Student: The target is a DUF4251 domain-containing protein from Flavobacteriales, possibly just one domain of it: MFLTSCFSTRSVIDDNFLVDDSSYSIEGNYSITFYFPQPYGEMYADLEIYFEDNDIKSKVYWFDGEEYILIKINKTELIDNTVFIDLVDQEVGNVEMEVYFVDANSISGFYAGQFRLKGERIK

The starting binder is a nanobody: QVQLQESGGGVVGPGGSLRLACAFSGRTSSIKIEAWFRQTPGEERDFVAAIRTGSGSTSYGDFVEGRFTITRDNAKNTVNLQMNFLKPEDTADYYCAASEGRGPYPIDLYWGQGTQVTVSS

Where do they meet?

Tutor: Numbering sequentially along each chain, the site includes the target's Pro39–Tyr40 loop, aromatics such as Phe36, Trp62, Tyr111 and Phe115, and acidic Asp64, Glu66, Asp89 and Glu91. The binder's CDR3 loop supplies many of the contacts. All structures and effects here are computed rather than measured, with outcomes resting on a model's score for the predicted interface.

Student: What happens with the binder's CDR3 mutations Asp108 to Glu and Leu109 to Phe?

Tutor: They give a large predicted loss. Asp108 sits near the target's like-charged Glu91, and Leu109 against its Pro39. Longer or bulkier replacements may fit poorly, but the model cannot place this binder reliably.

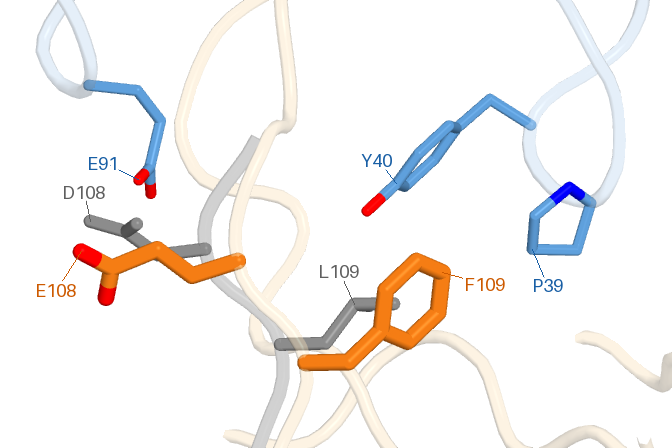
Asp108 to Glu and Leu109 to Phe, with old side chains gray, new ones orange, and target Pro39, Tyr40 and Glu91 blue. These views use one predicted model apiece and draw its polar contacts as dashes; a bond that most other predictions lack is treated as absent in the text.

Student: And Gly101 to Asn with Ile107 to Trp, also in CDR3?

Tutor: The design ranks about level with the start, which we keep. The pose shifts: position 101 exchanges a graze of target Asp64 for contact with Glu91, while 107 leaves target Val92 for Pro37 and Tyr40. The trades may cancel.

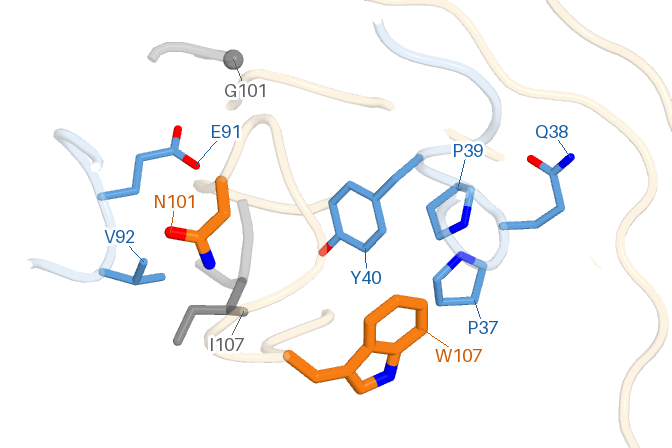
Ile107 to Trp and Gly101 to Asn, with target Pro37, Tyr40, Glu91 and Val92.

Student: What about Thr53 to Val in CDR2, plus Tyr105 to Asn in CDR3?

Tutor: That ranks better and becomes the best design so far. Val53 only brushes target Glu66. Asn105 keeps target Val92 but gives up Tyr111, Phe115 and a backbone hydrogen bond to Asp89. Neighboring binder residues pick up target Tyr40, though the contacts don't clearly explain the gain.

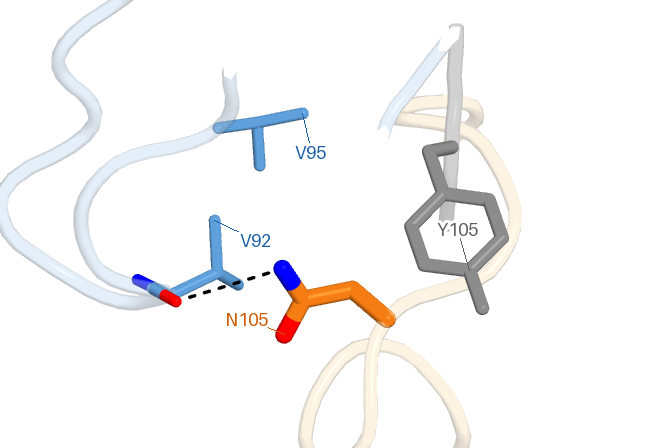
Tyr105 to Asn, with target Val92 and Val95 and the old binder overlaid on the new pose.

Student: From there, Ser59 to Phe in CDR2 and Arg102 to Tyr in CDR3?

Tutor: The pair ranks far worse, with no dependable pose. It removes Ser59's hydrogen bond to target Gln38 and Arg102's salt bridge to target Glu91. Either could matter.

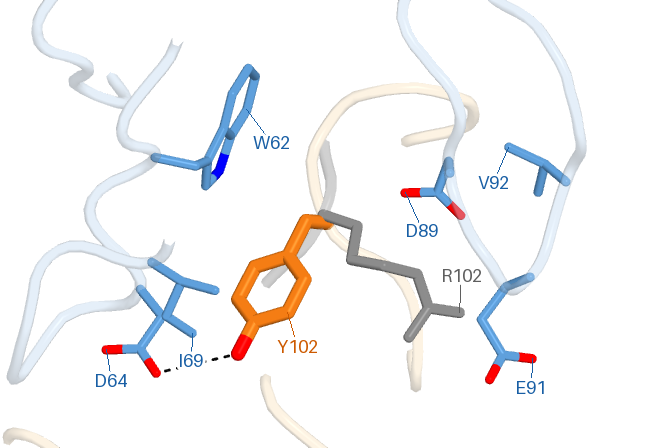
Arg102 to Tyr, with target Trp62, Asp89 and Glu91.

Student: Suppose Asn105 goes back to Tyr, with Ile107 to Gly?

Tutor: That brings a large predicted gain, and both carry forward. In a shifted pose, Tyr105 regains its backbone bond to target Asp89 and nestles against Val92, Tyr111, Ala112 and Phe115. Position 107 swaps packing on target Glu91 and Val92 for a backbone hydrogen bond to Tyr40. Glycine may let the loop settle closer.

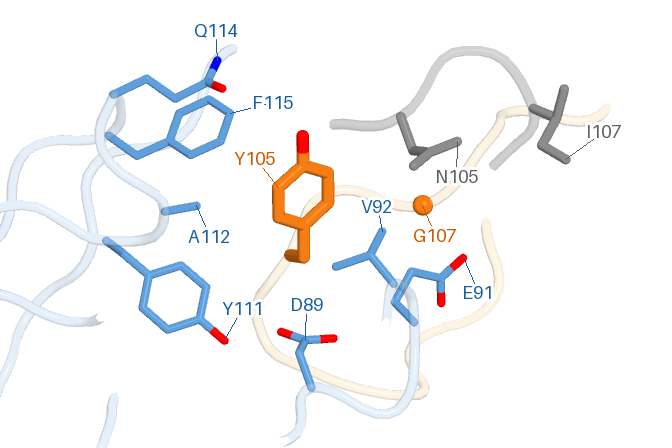
Asn105 to Tyr and Ile107 to Gly, with target Asp89, Val92, Tyr111 and Phe115 and the old binder overlaid on the new pose.

Student: How about Pro104 to Ala and Tyr105 to Gln?

Tutor: By the score it is far inferior, and its placement is uncertain. Pro104 normally lies among the target's Phe34, Phe36, Trp62, Ile71 and Tyr111. Removing both binder rings probably leaves this hydrophobic surface poorly filled.

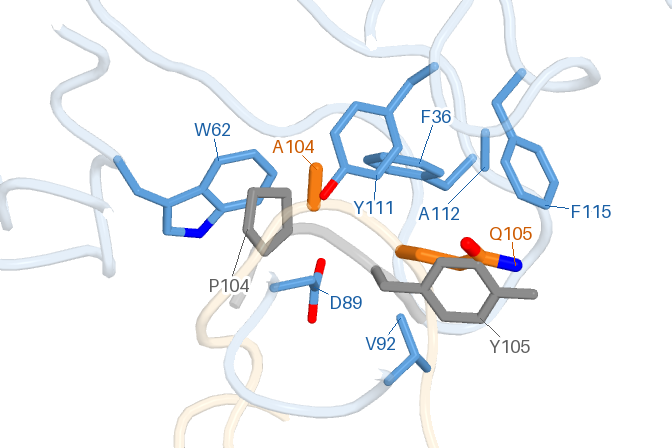
Tyr105 to Gln and Pro104 to Ala, with target Phe36, Trp62, Tyr111 and Phe115.

Student: And Arg52 to Lys in CDR2, with Gly101 to Pro?

Tutor: These are predicted to boost binding, giving a new best design so far. Lys52 loses arginine's contact with target Met43 but hydrogen-bonds to the backbone of Glu42 as well as Tyr40. Pro101 rests on target Trp62, which glycine only grazes, and may stiffen the loop. Their contributions can't be separated.

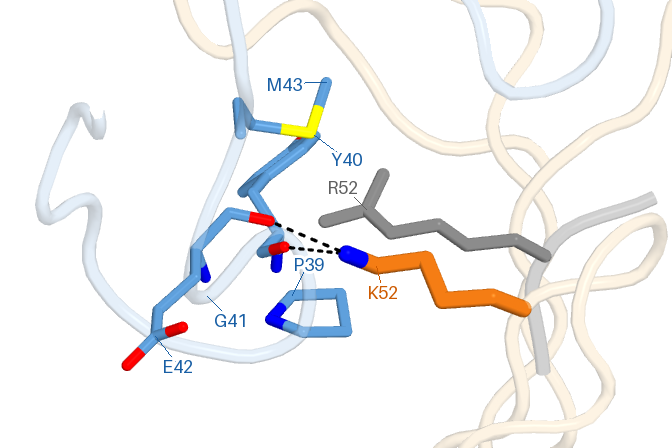
Arg52 to Lys, with target Tyr40, Glu42 and Met43.

Student: What do Gly103 to Val and Asp108 to Arg do?

Tutor: They rank much worse. Gly103 skims target Trp62 and Asp89; valine presses on Asp89, and the binder's Tyr105 loses its bond there, suggesting crowding. Despite its opposite charge, Arg108 hardly reaches target Glu91, and Asp108's backbone bond to it disappears.

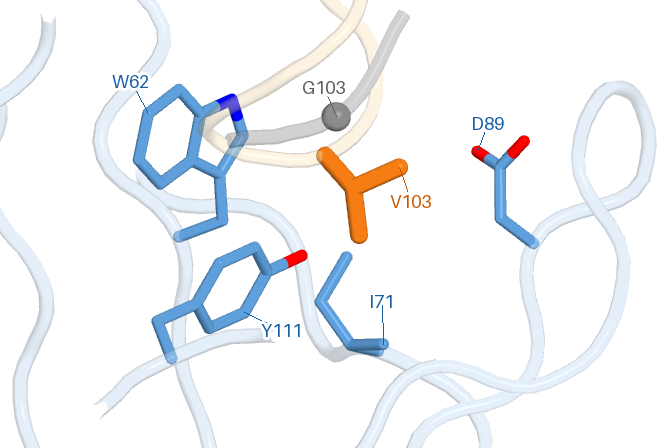
Gly103 to Val, with target Trp62 and Asp89.

Student: Lys32 to Glu in CDR1, together with Pro106 to Val?

Tutor: The predicted loss is large. Glu32 touches target Gly65 but forfeits the salt bridge to Glu66, bringing negative charge to an acidic loop. Val106 keeps proline's contacts with target Phe36 and Tyr40 but misses Phe115.

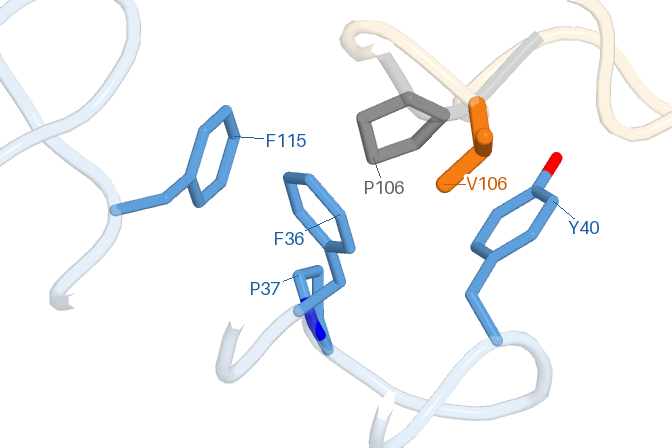
Pro106 to Val, with target Phe36, Tyr40 and Phe115.

Student: What if it's Lys32 to His, with Tyr105 to Arg?

Tutor: That is predicted to diminish binding sharply. His32 lies along target Asp64, Gly65 and Glu66 without the salt bridge. Arg105 forms salt bridges with target Asp89 and Glu91 but abandons Tyr111, Ala112 and Phe115. The new charge pairs apparently don't cover the losses.

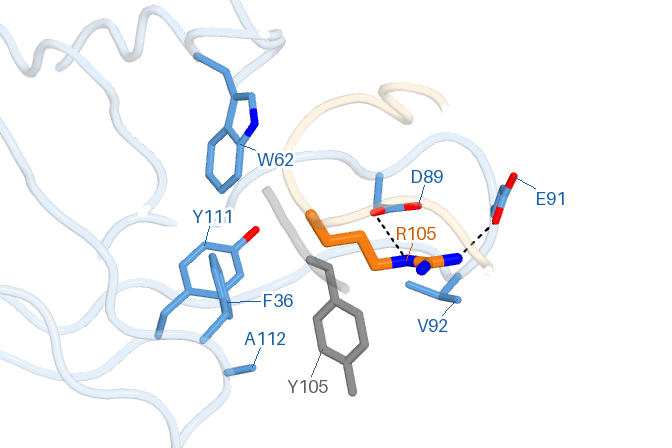
Tyr105 to Arg, with target Asp89, Glu91 and Tyr111.

Student: And Lys52 back to Arg, with Leu109 to Asp?

Tutor: It ranks far below the best design so far. Arg52 keeps both bonds to the target backbone. Asp109 hydrogen-bonds to target Tyr40 but loses leucine's packing on Pro39 and Tyr40, making a charge on this nonpolar patch the likelier cause.

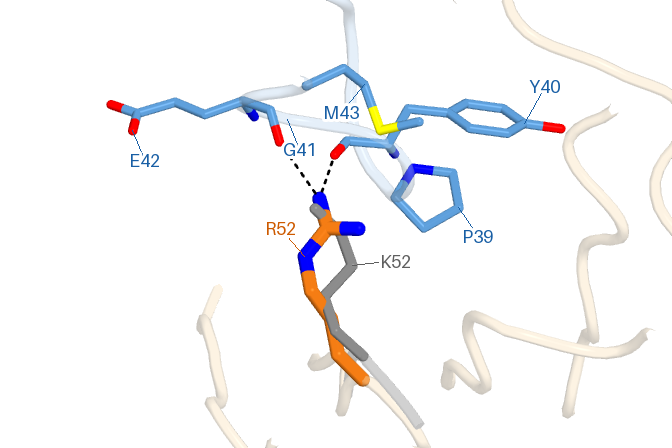
Lys52 to Arg, with target Tyr40 and Glu42.

Student: How do Pro101 to Asp and Asp108 to Asn fare?

Tutor: The design is much inferior by the score. Asp101 replaces packing on target Trp62 with a hydrogen bond, and meets Met43 and the possibly repellent Asp64. Asn108 loses the backbone bond to target Glu91, and the binder's Pro104 slips off target Phe34 and Phe36.

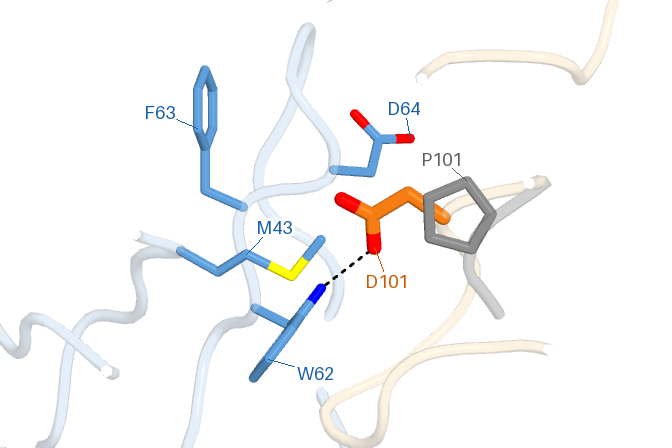
Pro101 to Asp, with target Met43, Trp62 and Asp64.

Student: What about Gly107 to Ser and Leu109 to Gly?

Tutor: They bring a large predicted loss. Ser107 keeps the backbone bond to target Tyr40 and bonds to Glu91, while the binder's Asp108 loses its own bond there. Gly109 makes no lasting contact, again suggesting that leucine's packing matters.

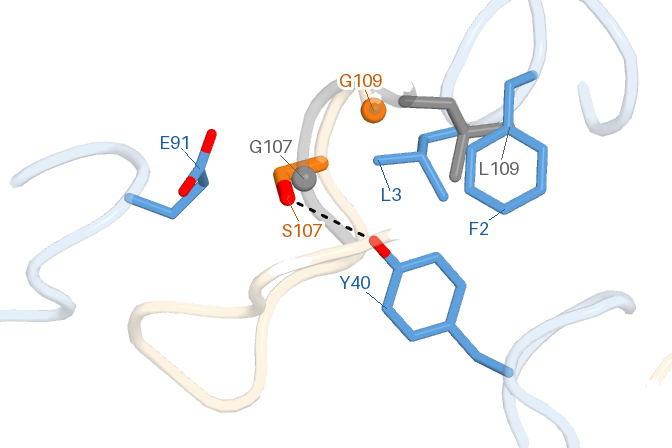
Gly107 to Ser and Leu109 to Gly, with target Tyr40 and Glu91 and the old binder overlaid on the new pose.

Student: Tyr105 to Ala and Pro106 to Lys?

Tutor: Binding is predicted to diminish greatly. Both replacements only graze the target, around Val92. Tyrosine's broad packing and proline's contacts with target Phe36, Tyr40 and Phe115 go, probably because alanine is too small and lysine too polar.

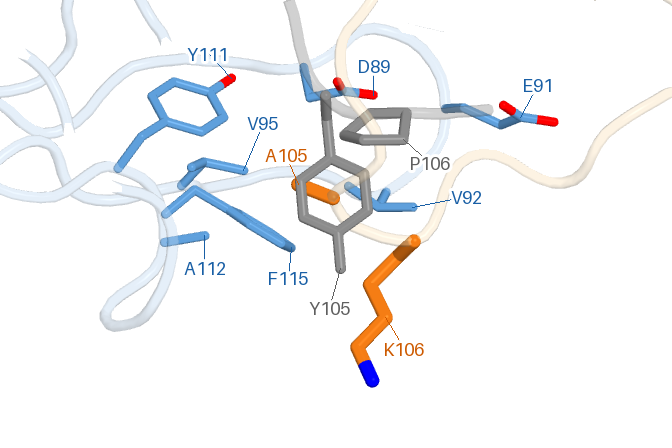
Tyr105 to Ala and Pro106 to Lys, with target Val92, Tyr111 and Phe115.

Student: And Pro104 to Ser with Tyr105 to Phe?

Tutor: This ranks far worse. Ser104 hydrogen-bonds to target Asp89 and Tyr111 but loses Phe36 and Ile71. Of tyrosine's partners, Phe105 retains only target Tyr111. The missing hydroxyl may matter, or serine may reshape the loop.

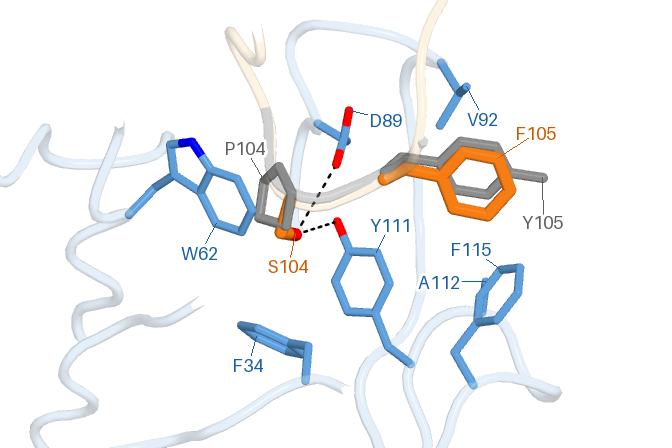
Tyr105 to Phe and Pro104 to Ser, with target Phe34, Asp89 and Tyr111.

Student: What follows from Pro104 to Gly and Gly107 to Ile?

Tutor: A large predicted loss. Gly104 merely skims the target around Trp62, without proline's aromatic packing. Ile107 returns to target Val92 at the cost of the backbone bond to Tyr40. Both changes plausibly unseat the loop.

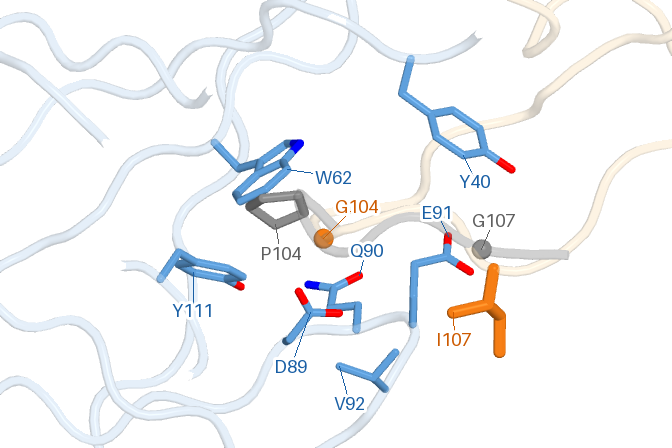
Pro104 to Gly and Gly107 to Ile, with target Tyr40, Trp62 and Val92.

Student: Which design is best overall?

Tutor: The one carrying Arg52 to Lys, Thr53 to Val, Gly101 to Pro and Ile107 to Gly. It ranks far better than the start, with a confidently predicted interface: QVQLQESGGGVVGPGGSLRLACAFSGRTSSIKIEAWFRQTPGEERDFVAAIKVGSGSTSYGDFVEGRFTITRDNAKNTVNLQMNFLKPEDTADYYCAASEPRGPYPGDLYWGQGTQVTVSS

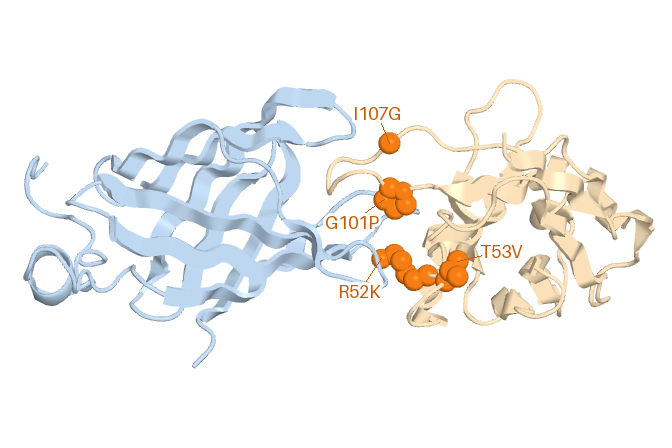
The final complex, with the target pale blue, the binder pale orange and side chains that differ from the start as orange spheres.

Student: So what does this target want from a binder?

Tutor: Mutations come in pairs, so preferences at single positions are inferences. The predictions favor a CDR3 that lays rings on the target's aromatics: Pro101 on Trp62, and Pro104, Tyr105 and Pro106 across Phe34, Phe36, Tyr111 and Phe115. They favor glycine at 103 and 107, and Asp108 with its backbone bond to target Glu91.

Around that core, the binder's Leu109, Ile33, Phe37 and Phe47 give target Pro39 hydrophobic cover. Lys32 and Arg102 pair with target Glu66 and Glu91, Lys52 bonds to the target backbone, and Ser59 to target Gln38.

The predictions generally disfavor trading nonpolar packing for polar contacts, removing the prolines, crowding position 103, or placing acids beside the target's Asp64 and Glu66.